Nanobody designs against a Casjensviridae helix-turn-helix protein

The starting design is a 126-residue nanobody that sets all three CDR loops against a largely helical target, a helix-turn-helix DNA binding domain protein from unclassified Casjensviridae. Residues are numbered sequentially along each chain, not by an antibody scheme.

Target sequence: MEYWVRHRVQNHSIRAIARSEGVQPSTIMRRIRHVERARIDPTFSTAVDAMILSTRQQMNLKHEATA

Starting design: QVQLVESGGGLVQPGGSLRLSCAASGSFFSFLAHGWYRQAPGKQRELVAHIDSYGRTNYADSVKGRFTISRDNAKNTVYLQMNSLKPEDTAVYYCNEAFVGLTPGGRRLYTNYDSWGQGTQVTVSS

Predicted starting complex, target first:
Amino acid sequence: MEYWVRHRVQNHSIRAIARSEGVQPSTIMRRIRHVERARIDPTFSTAVDAMILSTRQQMNLKHEATA
Amino acid sequence: QVQLVESGGGLVQPGGSLRLSCAASGSFFSFLAHGWYRQAPGKQRELVAHIDSYGRTNYADSVKGRFTISRDNAKNTVYLQMNSLKPEDTAVYYCNEAFVGLTPGGRRLYTNYDSWGQGTQVTVSS
């Protein structure tokens, strides 16, 4: 899940994620595809979208509090 | 709603072992991160062990080398193997299931979308 969030939500490139994790880009791609295949299930996709929204709101609140 | 049920707590002598289990009811177990936390009376809840969705583990310094977190995706169950138990390990142990997020510095954080069990008591006493 983490690599998918970094790529699709935080807009990090697959190569940048691979460099930071010390793994091959193909490993990052395979993990991302696994999540995307699972998101075909509407129940899972809705749960992931709710988590993304909650994560963004919490990060925005923390940023505003410290800025 | 995901439900988490801890089991395996009890009374044990110093130097003994226990294995805690946490059964999850959700359909997305293998995509989530799991953790064991503990809370002693009058203290704040603290992280004991964590396993991310890729199987990477992290431990509190006080339990490193003695405790092992693991999981069985087929059974939707997370385990904590606790060896060489000490009186200081006495606490209520809680299971957690969450999505894993990142800070701006790239460190992993639990998200606000998470679930907790009711806890299981572990008592280490002679």

In CDR1, F28 lies against the target's T43, F44 and A47, and F31 against its M1, H34, V35, A38 and F44. In CDR2, S53 and Y54 hydrogen-bond to the backbone at the start of the target chain, R56 forms salt bridges with the target's E2 and E21, and D52 sits near the like-charged E2. In CDR3, F99, T111 and Y113 gather around the target's M51, while N112 hydrogen-bonds to its Q58. Every structure and outcome here comes from a prediction model, and no binding was measured.

The first mutant combines A98G, G101T and T111V in CDR3, and predicted affinity is higher. Position 101 had no stable contact, but threonine hydrogen-bonds to the target's Q10 and rests against its M59. Position 111 moves from the target's M51 to T55, and G98 grazes M51. The pose shifts: the binder's L32 reaches M51, F99 trades the target's M1 for V5 and T55, and Y54 gives up two backbone hydrogen bonds. The new anchor at 101 plausibly helps, though the three replacements cannot be separated. All are carried into the running best.

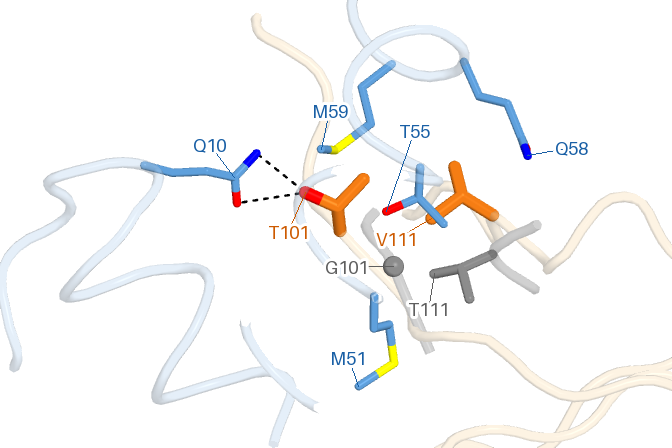
T111V and G101T near the target's Q10, M51, T55, Q58 and M59, with old side chains gray, new ones orange and target residues blue. Dashes in these pictures mark polar contacts in a single prediction; the description keeps to bonds found in a majority of the models.

S53H in CDR2 with F99L in CDR3 gives a large predicted loss. In the running best, S53 hydrogen-bonds to the backbone of the target's M1, and F99 covers its V5, M51, I52 and T55. The mutant cannot be placed reliably, so its contacts are unknown. Histidine may be too bulky for the serine's place, but the loss cannot be assigned to either change.

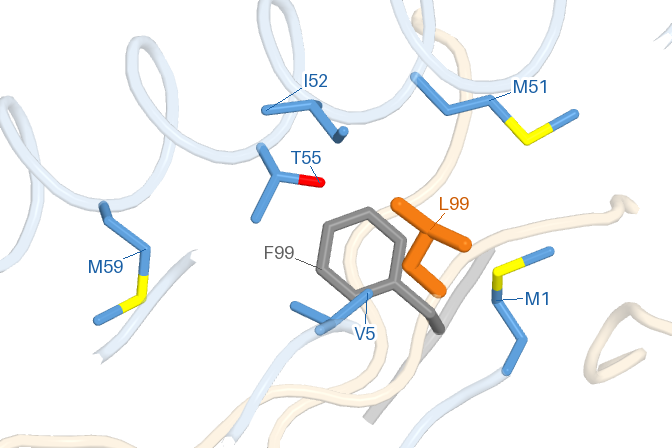
F99L with the target's M1, V5, M51, I52, T55 and M59.

With P104F and R108H, both in CDR3, predicted binding is weaker. Neither residue at 104 holds a contact. R108 sat near the target's R6 but formed salt bridges with its E2 and E21, and the shorter, mostly neutral histidine keeps none of this. The pose also shifts, undoing the recently gained contacts of the binder's L32 and F99, although Y54 recovers its two hydrogen bonds. Losing the charge pairs is a likely cost.

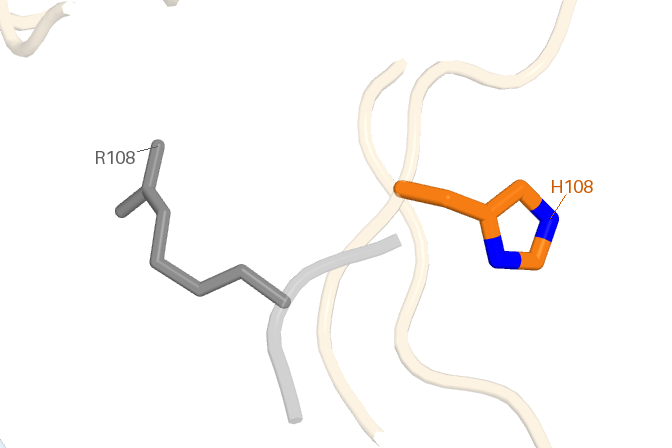
R108H, with the old binder laid onto the new pose and no target residue near enough to be drawn.

Pairing Y54I with R108S is computed to be unfavorable. The binder's Y54 hydrogen-bonded to the backbone of the target's M1 and lay against its E2, Y3 and R31. Isoleucine, with neither ring nor hydroxyl, only brushes those three, and the neighboring S53 loses its bond to M1. Serine at 108 also forfeits both salt bridges, so either replacement could be responsible.

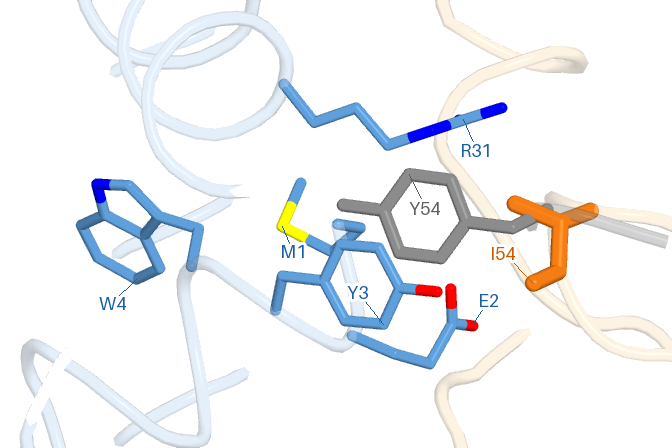
Y54I with the target's M1, E2, Y3, W4 and R31.

The next mutant carries F31Y in CDR1 with D52K and R56Y in CDR2, and predicted affinity is much lower. Before, F31 sat among the target's H34, V35, A38 and F44, D52 lay near its E2, and R56 paired with its E21. Lysine at 52 could in principle relieve a repulsion, whereas tyrosine at 56 cannot form a salt bridge. No dependable complex emerges to show which effect matters.

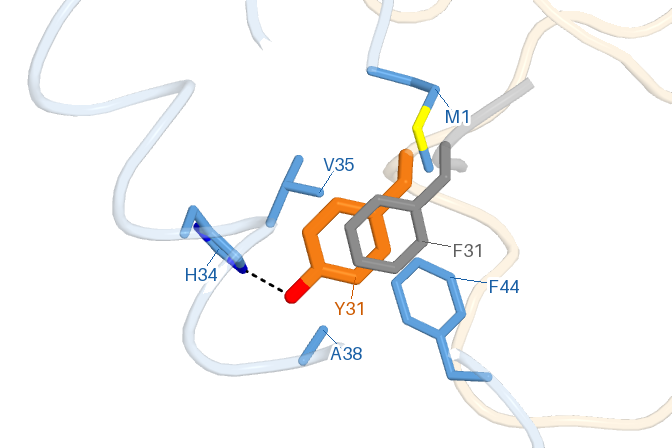
F31Y with the target's M1, H34, V35, A38 and F44.

For Y54F, F99L and V100N together, predicted binding is far weaker. These remove the hydroxyl from a tyrosine that bonds to the target's M1, shrink the side chain facing its M51 and I52, and put a polar amide where valine touched its E2. The placement is again too uncertain to read, leaving the cause open.

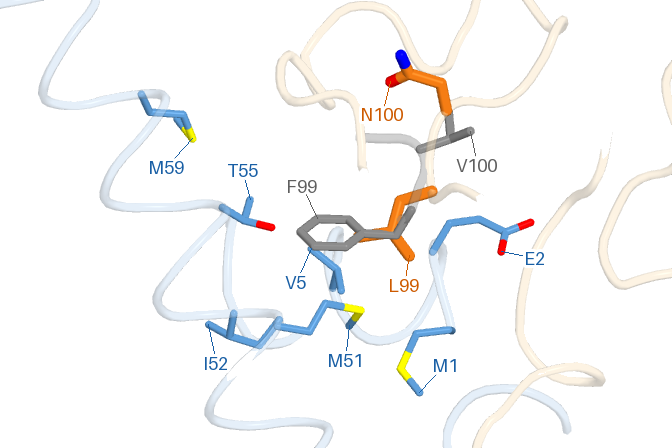
F99L and V100N with the target's M1, E2, V5, M51, I52, T55 and M59.

Combining F31Y and Y54I produces a predicted loss. Tyrosine at 31 keeps the contacts with the target's H34, V35, A38 and F44, so the site appears to accommodate it. I54 only skims the target's Y3 and R31, and the bonds from binder positions 53 and 54 to M1 disappear. This repeats the earlier pattern with isoleucine and points to 54 as the likelier source.

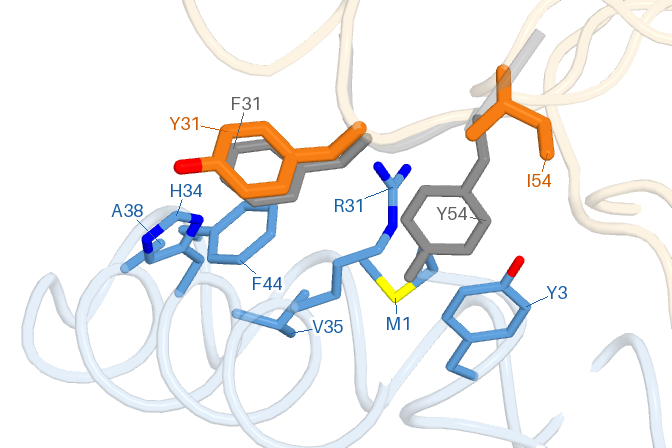
F31Y and Y54I with the target's M1, Y3, R31, H34, V35, A38 and F44.

L32F in CDR1 with P104H in CDR3 produces a predicted gain. L32 reached only the target's M51, whereas phenylalanine spans its M1, F44 and M51. H104 makes a faint contact with the target's H63, where proline had none. Elsewhere, the binder's V111 picks up the target's Q58, and Y113 its A50. The larger ring probably fills a nonpolar hollow that leucine left partly empty, though its effect is not isolated. Both replacements join the running best.

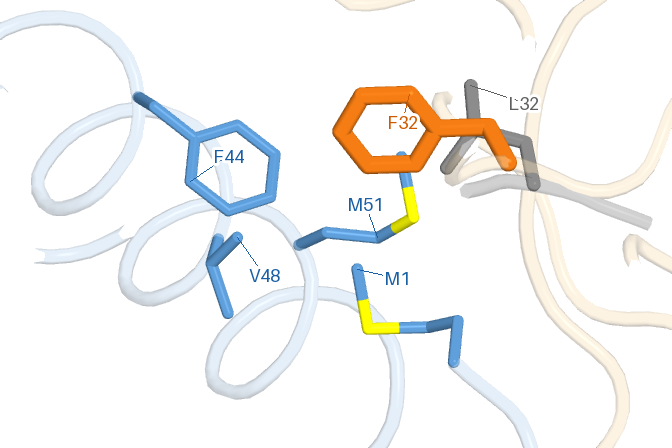
L32F with the target's M1, F44, V48 and M51.

F31Q, R56D and E97Y are computed to be strongly unfavorable as a set. Glutamine at 31 retains the target's F44 but lets go of H34, V35 and A38. Aspartate at 56 loses the salt bridge to the target's E21, as expected from reversing the charge. In CDR3, Y97 meets the target's M51 more fully than glutamate did, but F99, V100 and N112 each lose a contact. The stripped nonpolar patch and broken charge pair probably both contribute.

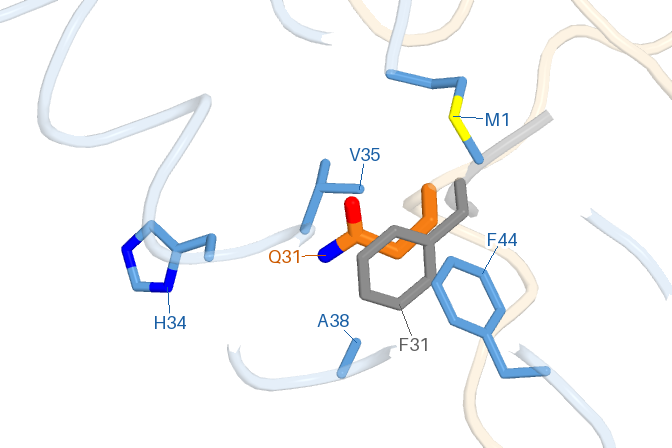
F31Q with the target's M1, H34, V35, A38 and F44.

Predicted affinity is much lower with F31V and the CDR3 replacement L109W. Valine, like glutamine, reaches only the target's F44. Position 109 goes from a glancing contact with the target's K62 to lying against its M59, and the binder's R56 gains a salt bridge to E2 as Y54 loses touch with it. Since valine is nonpolar, the result suggests that position 31 needs reach as well as hydrophobicity.

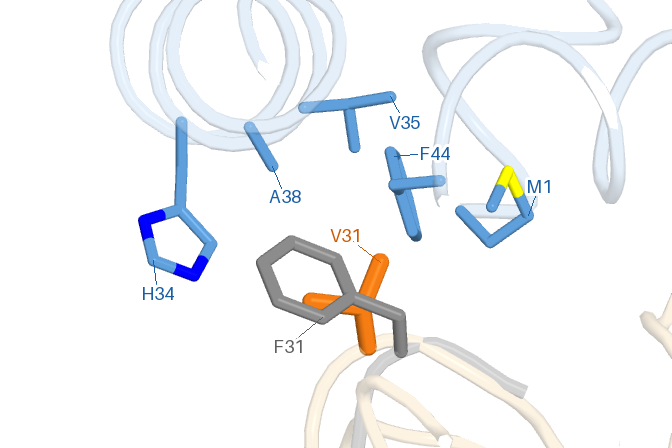
F31V with the target's M1, H34, V35, A38 and F44.

A mutant with F31L and Y54W shows a large predicted loss. Leucine keeps the target's H34, V35 and F44 and adds a backbone hydrogen bond with its M1, but misses A38. Tryptophan stays against the target's Y3 and R31 while losing E2 and the tyrosine's bonds to the M1 and Y3 backbone. The binder's S53 and N112 lose hydrogen bonds too. A larger ring at 54 seems a poor substitute for tyrosine, although L31 may share the cost.

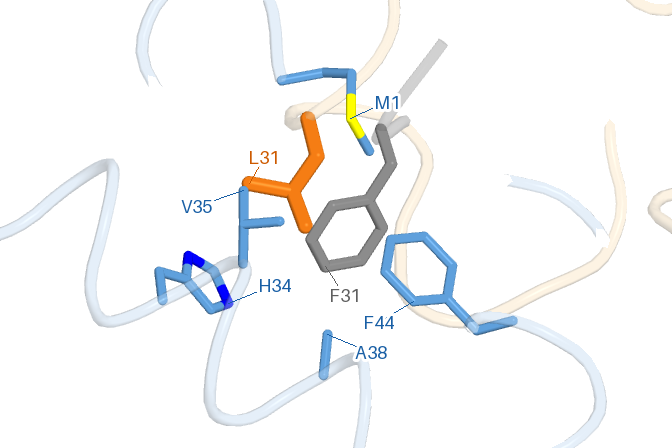
F31L with the target's M1, H34, V35, A38 and F44.

F32L with N112K in CDR3 makes predicted binding far weaker. Back as leucine, position 32 keeps the target's M51 but loses M1 and F44. K112 hardly meets the target's Q58, where asparagine made a backbone hydrogen bond, and the binder's F99 and Y113 slip off I52 and A50 respectively. This fits a benefit from the ring at 32, with the long lysine a possible second cost.

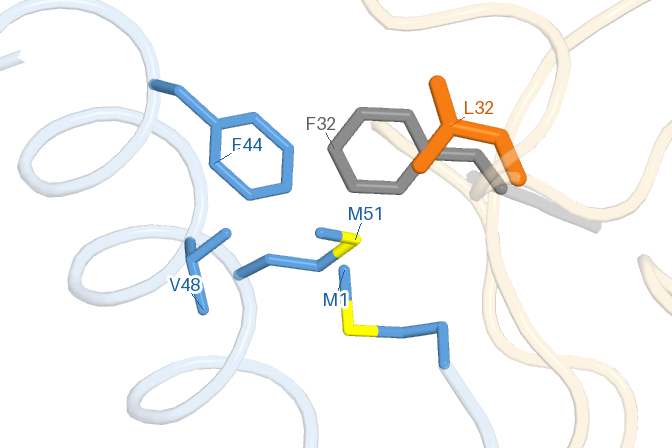
F32L with the target's M1, F44, V48 and M51.

Together, F31I and F99R are computed to be highly unfavorable. They replace the rings facing the target's H34, V35, A38 and F44 on one side and its V5, M51, I52 and T55 on the other. The model finds no trustworthy arrangement. Burying arginine's charge among mostly nonpolar residues would be costly, and isoleucine may lack the reach needed at 31.

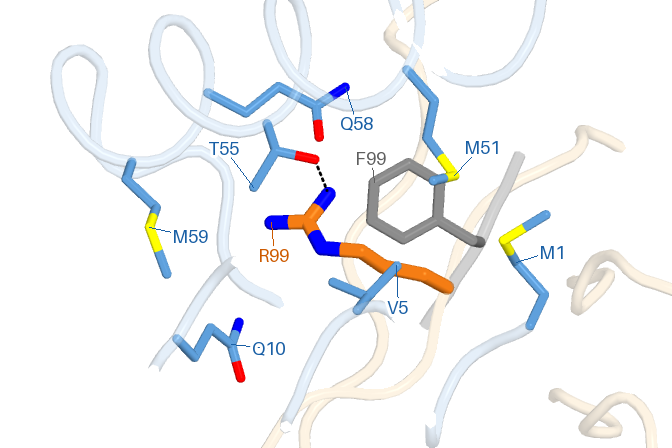
F99R with the target's M1, V5, Q10, M51, T55, Q58 and M59.

G98Y and N112Y bring a large predicted loss. G98 lay just within reach of the target's M51, and N112 made a backbone hydrogen bond to its Q58. The mutant has no reliable placement, so crowding is only an inference, but two bulky rings could obstruct the approach of CDR3 to this helix or change the loop's shape.

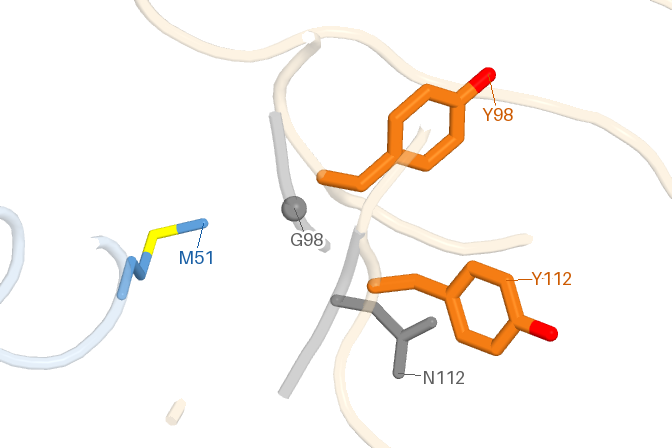
N112Y and G98Y with the target's M51.

With F99L and N112G, predicted affinity is much higher. Leucine keeps the target's M51 and I52 while giving up V5 and T55. Glycine preserves the hydrogen bond to the target's Q58, which uses the binder's backbone and needs no side chain. The binder's F31 gains M1, and Y113 loses A50. Contacts alone do not explain so large a gain; the smaller residues may let CDR3 settle more comfortably. F99L appeared in two earlier losses, but with different partners and before F32 was present, so its value may depend on context. This mutant becomes the running best.

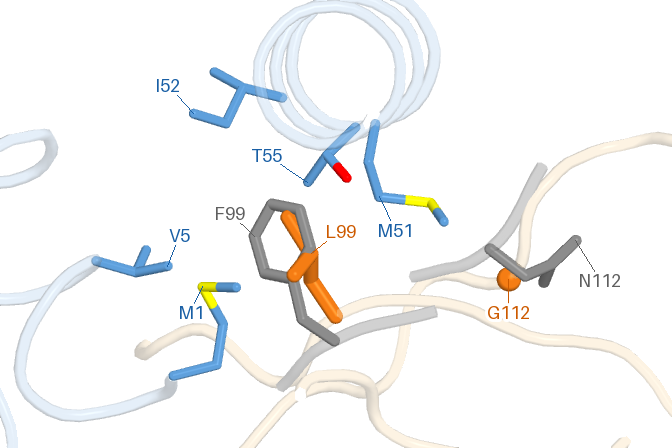
F99L and N112G with the target's M1, V5, M51, I52 and T55.

Restoring three starting residues through F32L, G98A and L99F makes predicted binding much weaker. F32 had covered the target's M1, F44, V48 and M51, yet leucine holds none of them, and A98 loses glycine's light touch on M51. The pose shifts, with F99 leaving the target's I52 to lie against M1, V48 and M51. The binder's S53, V100 and L102 lose contacts with the target's E2 and R6. The rings at 32 and 99 seem to compete for one surface, which may be better served from 32.

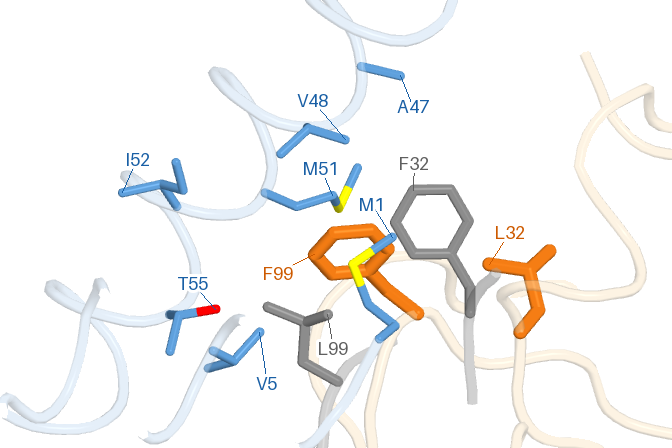
L99F and F32L with the target's M1, V5, A47, V48, M51, I52 and T55.

The best design overall carries L32F, A98G, F99L, G101T, P104H, T111V and N112G. Its interface is modelled with confidence, and its predicted affinity is much higher than that of the start.

Final design: QVQLVESGGGLVQPGGSLRLSCAASGSFFSFFAHGWYRQAPGKQRELVAHIDSYGRTNYADSVKGRFTISRDNAKNTVYLQMNSLKPEDTAVYYCNEGLVTLTHGGRRLYVGYDSWGQGTQVTVSS

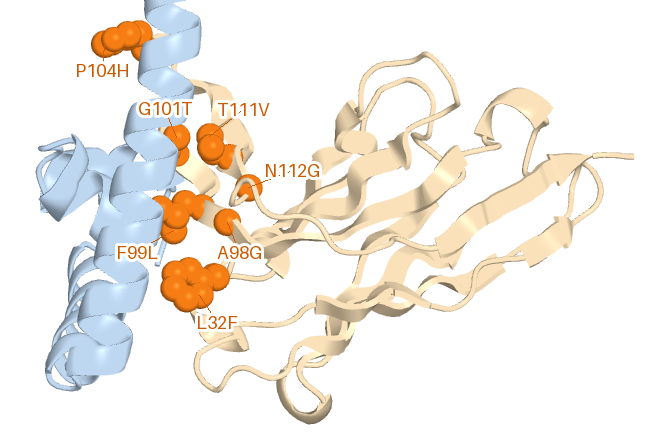
The whole final complex, with the target pale blue, the binder pale orange and side chains that differ from the start as orange spheres.

The predictions favor a binder that covers the target's largely nonpolar face with phenylalanines at 31 and 32, the first against H34, V35, A38 and F44, the second against M1, F44, V48 and M51. Beside them they favor F28 against the target's T43 and F44, leucine at 99 against its M51 and I52, and V111 and Y113 along the same helix. Glycines suit 98 and 112, the latter bonding to the target's Q58 through its backbone. The polar anchors are S53 and Y54 at the target's first three residues, R56 opposite its E21, and T101 at its Q10.

The predictions argue against smaller or strongly polar side chains at 31, leucine at 32, a charge at 99, bulk at 98 or 112, and giving up Y54 or the arginines at 56 and 108, though R108 is not among the final contacts. Because every mutant changed several residues, these preferences are best supported where they recur, at binder positions 31, 32 and 54.